# Redesigning a minibinder for an almond lipid-transfer protein

The target is non-specific lipid-transfer protein 3 from Prunus dulcis.

Target sequence: KAMAAVSCGQVVNNLTPCINYVANGGALNPSCCTGVRSLYSLAQTTADRQSICNCLKQAVNGIPYTNANAGLAAGLPGKCGVNIPYKISPSTDCKSIK

Starting binder: SSLKERMQKIQEEFLKILALLKKEIKKAEKNGDKKEAERLERIHKRFFKNFLEFAEFVQELQQ

Co-folded model of the target and the binder:
């Protein structure tokens, strides 16, 4: 059994300040962007990026996800100054990420 | 470090439970059981609120 490069615990911990913003809107906590940038930096390999993708997909499946939330989640990497090659959604194909 | 790790694992389990609840809501909707779907939606909403409060505690510990 292979060990994941980045754990879901790390993903959730870094992105916790973002979850309220994505779920409810309002002000974007600066700690959210700090967490986003930290995860971006941790994602050094294809396996790291796929692990983070799977964890984000799981998180999105758990929160009250609406069309409004989808817009907030999709815009978040750009608001925090990072570019990721996929959309954060329940339907994202994490295996296709390089 | 051990306290932080344990709390992070609890956050992860919270998200897994939230995802399972959403799965059960979809199942109830597919079966036409509107009362069960509404009950589960109320439960999910309460769990999500608790998850957000717990997440704030974890952030305070990391400060």

Every structure and binding outcome here comes from computational prediction, and none has been measured.

## 1. Is the A19N variant predicted to bind more strongly?

Prediction: Yes, it appears to, and it becomes the best design so far. Alanine 19, on the binder's first helix, simply rests against target N61. Asparagine hydrogen-bonds to N61 and to the backbone of target Q58, so its small amide probably suits this polar spot.

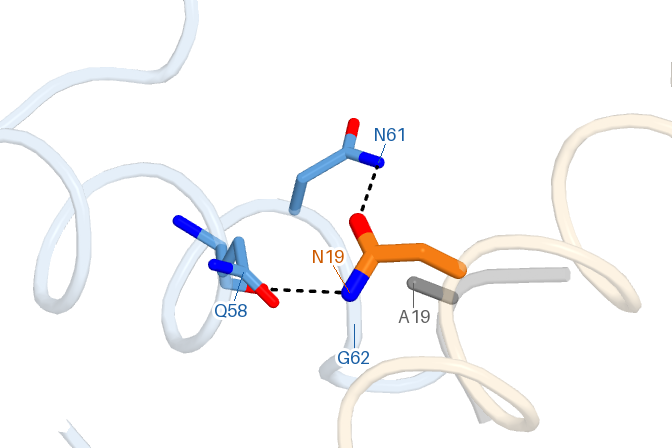
A19N beside target Q58, N61 and G62, with the old side chain gray, the new one orange and target residues blue. Here and below, any dashes link polar atoms that lie close in one sampled model; the discussion ignores those that don't recur across predictions.

## 2. Is predicted binding impaired by Q11L + L18M + H44R + L52K?

Prediction: Not at all; it's enhanced, and all four substitutions carry forward. On the first helix, L11 keeps contact with target V12 and adds N13, while M18 still meets target G62. On the second, R44 reproduces histidine's contacts with target G62 and P64, and K52 stays against target I19 while adding a hydrogen bond to N20. No single substitution can take the credit here.

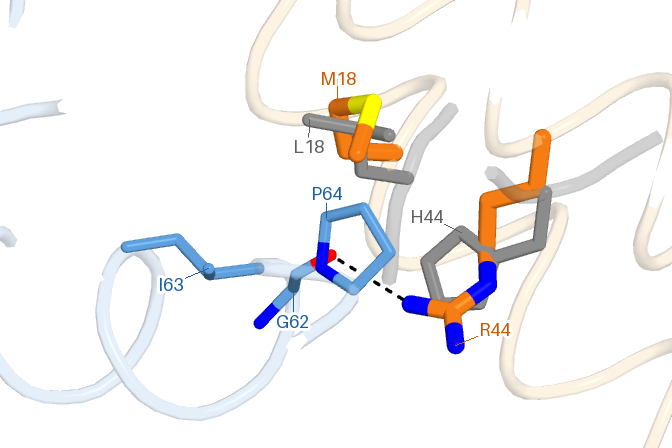
H44R and L18M near target G62, I63 and P64.

## 3. Is E41L + F48I expected to make the binder stickier?

Prediction: No, far less sticky, so the pair is dropped. On the second helix, F48 spans target I19, A23, I63 and P64, whereas isoleucine reaches only I63 and P64. Binder position 41 loses a marginal touch on P64. Shrinking the side chain over this hydrophobic patch seems the likelier cause, though the substitutions come together.

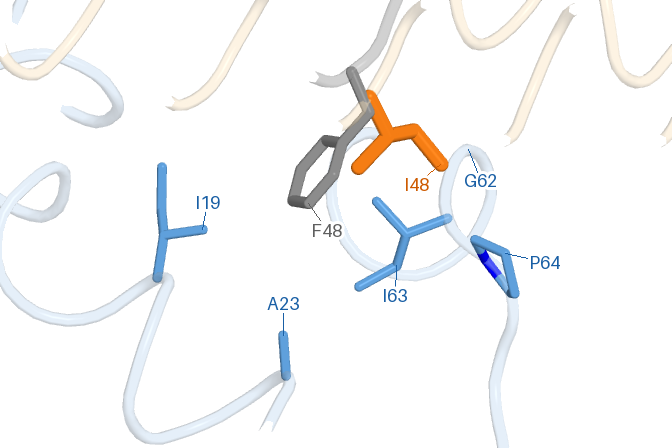
F48I with target I19, A23, I63 and P64.

## 4. Will Q8E + E56D let the modelled binder engage more strongly?

Prediction: Yes, more strongly, and both are kept. On the first helix, E8 retains glutamine's contacts with target G9 and Q10 and adds a hydrogen bond to N13, whose amide is a natural partner for a carboxylate. Position 56, on the second helix, only grazes target T16 either way. The contacts point toward E8 without proving it responsible.

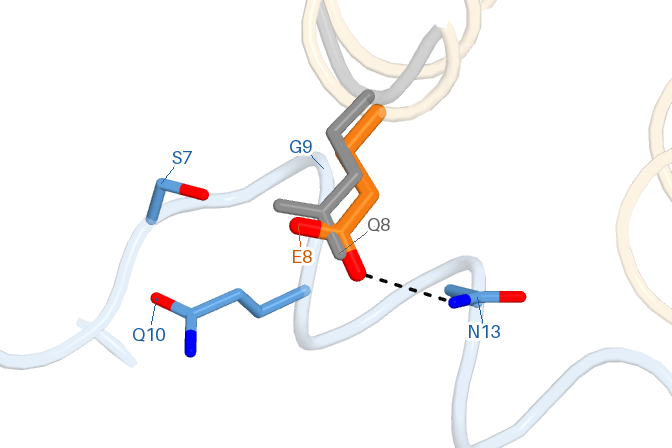
Q8E beside target G9, Q10 and N13.

## 5. Would R44Q be expected to bind less well than the best design so far?

Prediction: No, about as well, and R44 stays. Glutamine still touches target P64 but gives up arginine's hydrogen bond to the G62 backbone, which suggests that this bond contributes little.

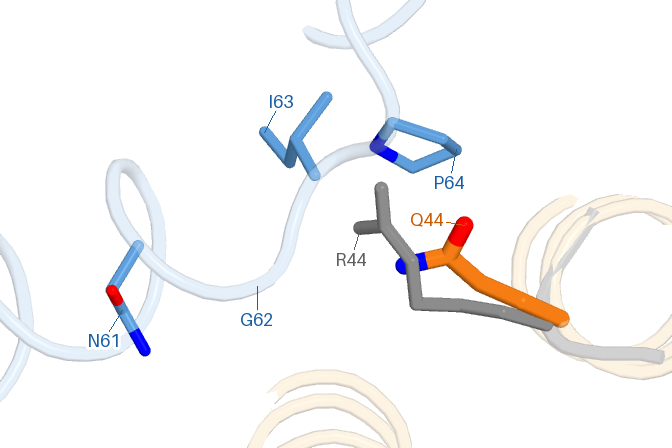
R44Q next to target N61, G62, I63 and P64.

## 6. Is the E41V variant predicted to bind more strongly?

Prediction: No, it appears comparable and is not adopted. Binder E41 only brushes target P64, and valine makes no lasting contact. This tolerance adds to the suspicion that F48I is behind the loss in variant 3.

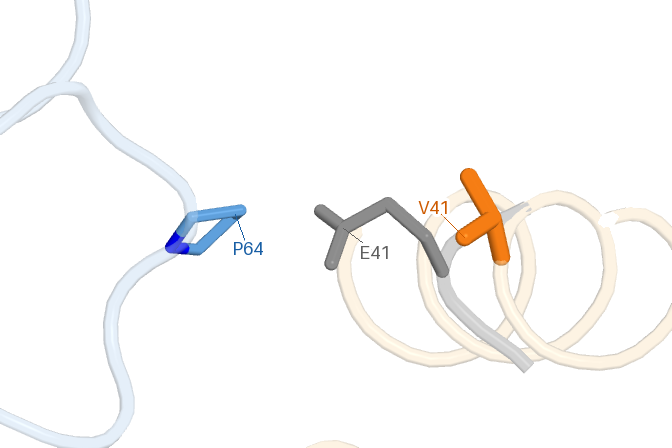
E41V and target P64.

## 7. Is computed binding impaired by E12T?

Prediction: No, it's preserved, and the design keeps E12. On the first helix, glutamate lies against target C8, while threonine instead hydrogen-bonds to the backbone of target G9. The trade seems roughly even.

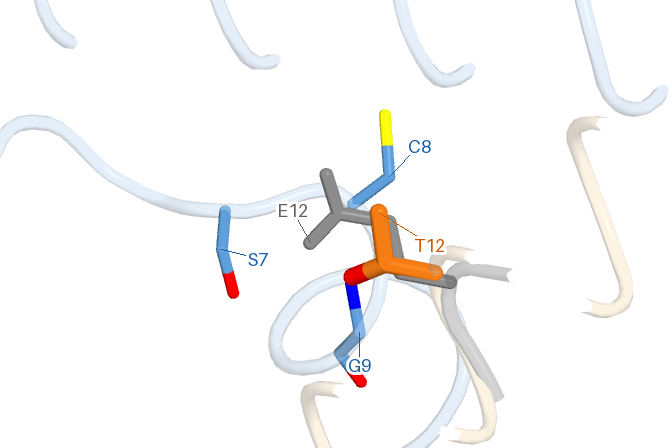
E12T near target S7, C8 and G9.

## 8. Does K4A + N19H + E41F + R44Y make the modelled binder stickier?

Prediction: No, much less sticky, and none is retained. Binder H19 touches target N61 but lacks asparagine's hydrogen bonds to Q58 and N61. Binder Y44 bonds to the target backbone at I63 as well as G62, and positions 4 and 41 lose only faint contacts. Position 19 is a plausible culprit, but it is not isolated here.

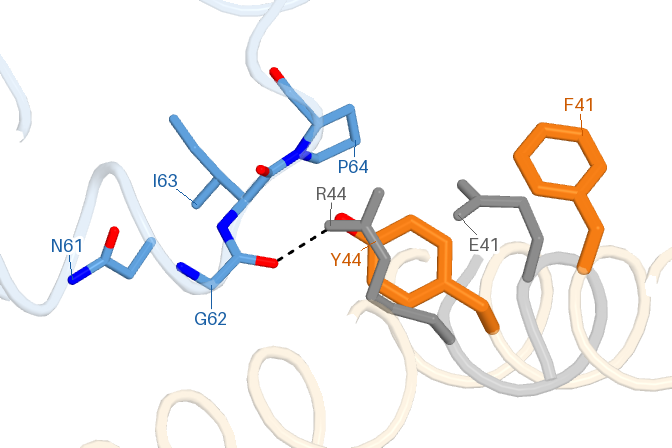
R44Y and E41F with target N61, G62, I63 and P64.

## 9. Will L15R + M18Y strengthen predicted engagement with the target?

Prediction: No, it is far weaker, and the variant is set aside. Beforehand, L15 on the first helix sits against target Q58 and A59, and M18 against G62 and P64. Afterward, the binder cannot be placed reliably, so its contacts are unknown. A charged arginine or a bulky tyrosine may fit poorly where a nonpolar chain sat.

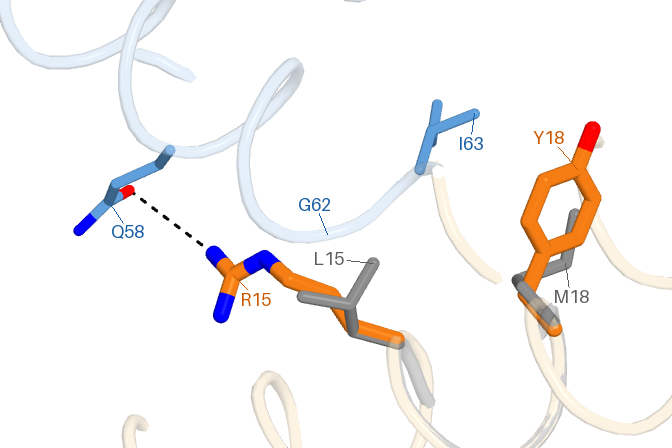
L15R and M18Y near target Q58, G62 and I63, with the old binder laid onto the new pose.

## 10. Would F48W be predicted to bind less well than the best design so far?

Prediction: No, it would bind slightly better, and W48 carries forward. Tryptophan keeps phenylalanine's contacts with target I19 and P64 and exchanges A23 for I63. A large aromatic ring seems well suited to bridging the target's helix and loop.

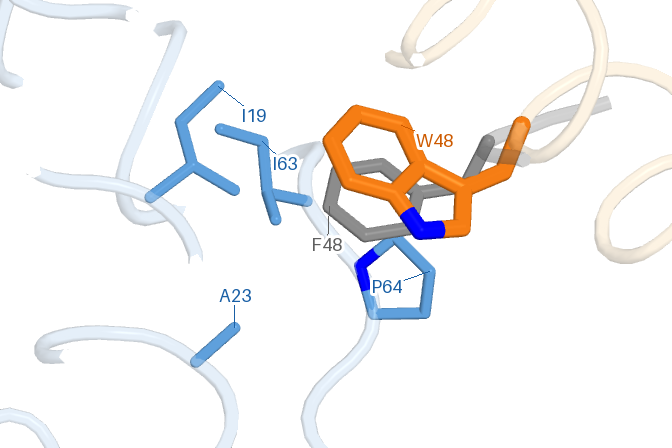
F48W among target I19, A23, I63 and P64.

## 11. Is the N19Y variant predicted to bind more strongly?

Prediction: No, it appears to bind far more weakly, so N19 stays. Tyrosine still leans on target Q58, but the hydrogen bonds to Q58 and N61 disappear. Binder M18 also loses target G62 and P64, suggesting that the disturbance spreads next door.

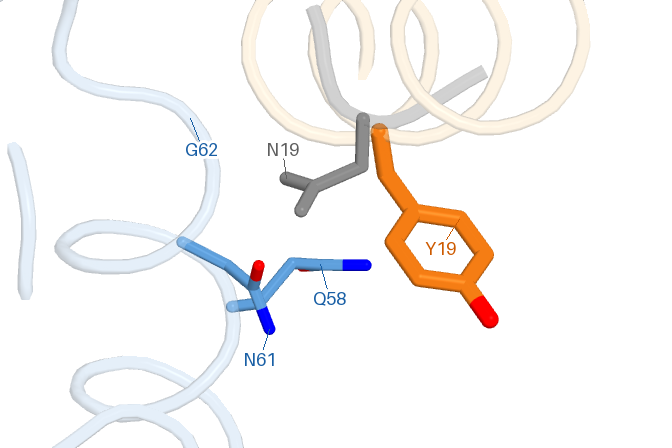
N19Y beside target Q58, N61 and G62.

## 12. Is predicted binding impaired by M18L?

Prediction: Yes, it is impaired, and M18 remains. Methionine reaches target G62 and P64, while leucine only skims G62. The longer, unbranched chain probably reaches this surface more easily, which supports a role for L18M in variant 2.

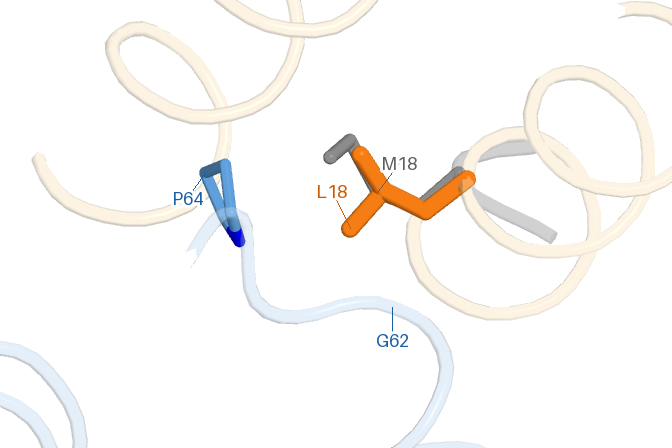
M18L with target G62 and P64.

## 13. Is N19A expected to make the binder stickier?

Prediction: No, far less sticky, and the reversion is dropped. Alanine has no stable target contact to replace asparagine's hydrogen bonds, and binder M18 again parts from target G62 and P64. Since small and large replacements both do poorly, crowding alone is unlikely to explain this position.

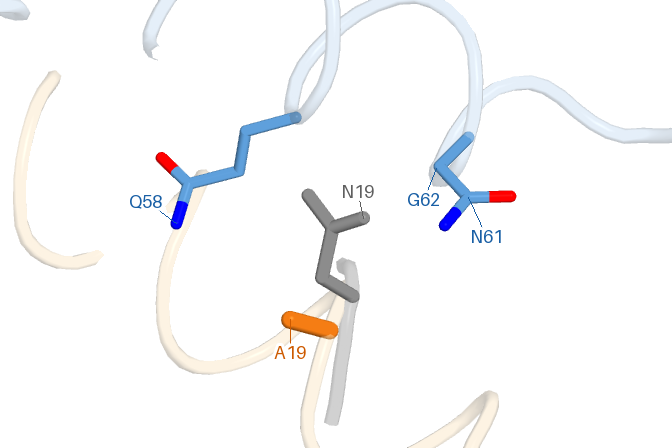
N19A near target Q58, N61 and G62.

## 14. Will E8H + L15N + M18F + R44L let the modelled binder engage more strongly?

Prediction: No, far less strongly, so the best design so far stands. The substitutions replace the binder side chains that meet target N13 (E8), Q58 and A59 (L15), and G62 and P64 (M18), along with the now marginal R44. No dependable bound arrangement emerges, so contacts cannot apportion the loss. As in variant 9, positions 15 and 18 change together.

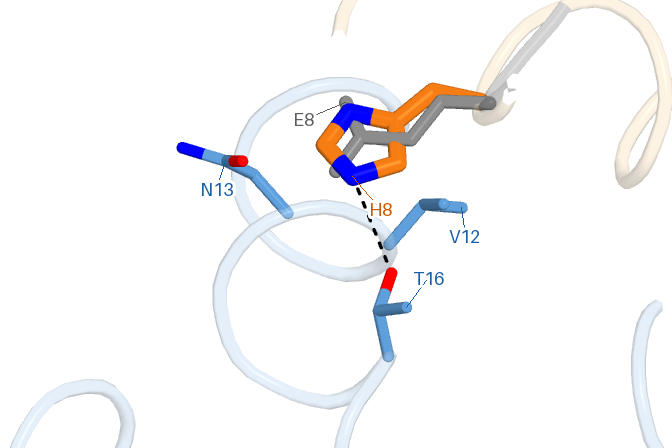
E8H near target V12, N13 and T16, with the old binder superimposed on the new pose.

## 15. Would E8Q + L11Q be expected to bind less well than the best design so far?

Prediction: Yes, much less well, and neither is kept. Binder Q8 makes the same contacts as glutamate. Binder Q11 stays against target V12 and hydrogen-bonds to N13, while binder Q59 loses its bond to that side chain. These modest shifts do not explain so large a drop, though losing E8's charge or L11's hydrophobic surface may matter.

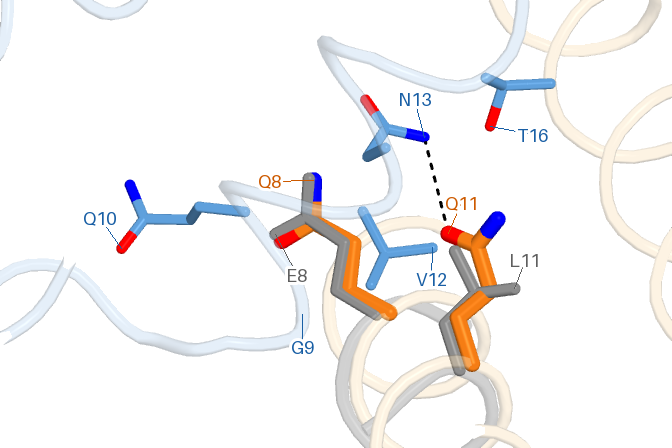
E8Q and L11Q with target G9, Q10, V12 and N13.

## 16. Is the N19V variant predicted to bind more strongly?

Prediction: No, it appears to bind more weakly, and N19 is retained. Valine touches target Q58, but its side chain cannot hydrogen-bond, and binder M18 once more loses target G62 and P64. Valine is close to asparagine in size, so the amide is probably what counts.

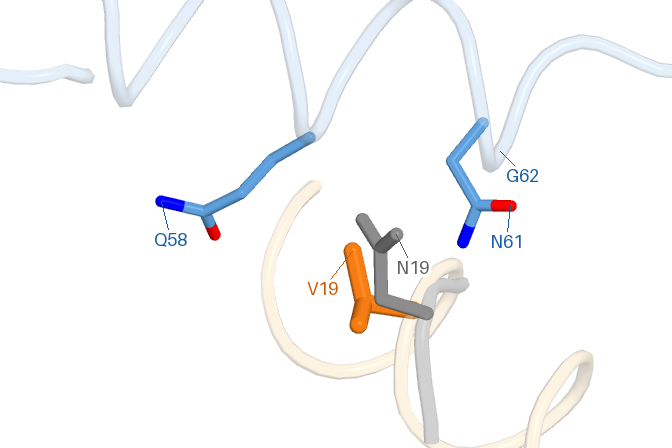
N19V next to target Q58, N61 and G62.

## 17. Is computed binding impaired by F51Y + Q59L?

Prediction: Yes, severely, and both second-helix substitutions are discarded. Binder L59 stays against target T16 and P17 but cannot make glutamine's hydrogen bonds to the backbone and side chain of N13. Binder Y51 hardly reaches target V12, where phenylalanine sat closely. Either loss could be responsible.

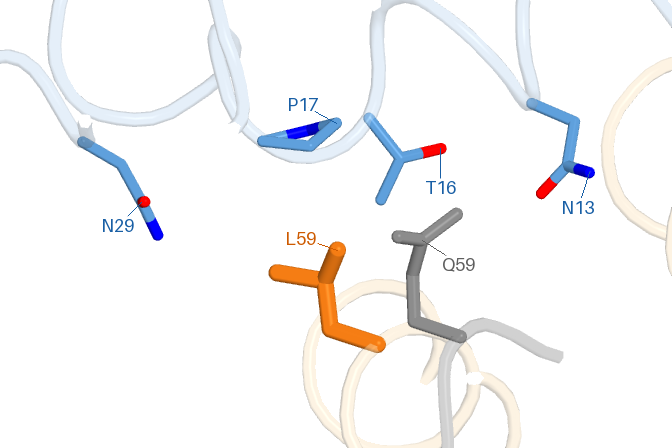
Q59L beside target N13, T16 and P17.

## What this target wants from a binder

The best design overall is variant 10, which carries Q8E + Q11L + L18M + A19N + H44R + F48W + L52K + E56D. It has a confidently modelled interface and is predicted to bind far better than the starting design.

Final binder: SSLKERMEKILEEFLKIMNLLKKEIKKAEKNGDKKEAERLERIRKRFWKNFKEFADFVQELQQ

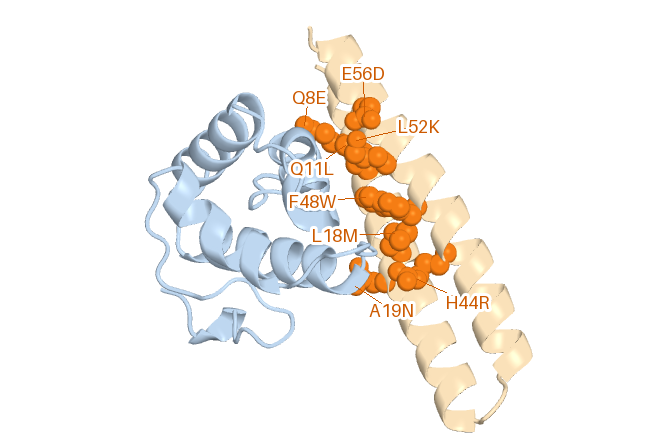
The final complex, with the target pale blue, the binder pale orange and side chains that differ from the start as orange spheres.

On the binder's first helix, the predictions most clearly favor asparagine at 19, hydrogen-bonding to target Q58 and N61, and methionine at 18, reaching G62 and P64. They also favor glutamate at 8 by target N13, leucine at 11 against V12, and leucine at 15 against Q58 and A59, although that evidence comes only from combined substitutions.

On the second helix, they favor a large aromatic at 48 over target I19, I63 and P64, with tryptophan slightly ahead of phenylalanine. Binder F51 and Q59, tested only as a pair, seem worth keeping for their nonpolar contact with target V12 and hydrogen bonds to N13, respectively.

Binder positions 12, 41 and 44 tolerate the single substitutions tried. The predictions argue against removing the amide at 19 or returning to leucine at 18 and, less certainly, against shrinking the side chain at 48 or putting polar residues at 11 and 15.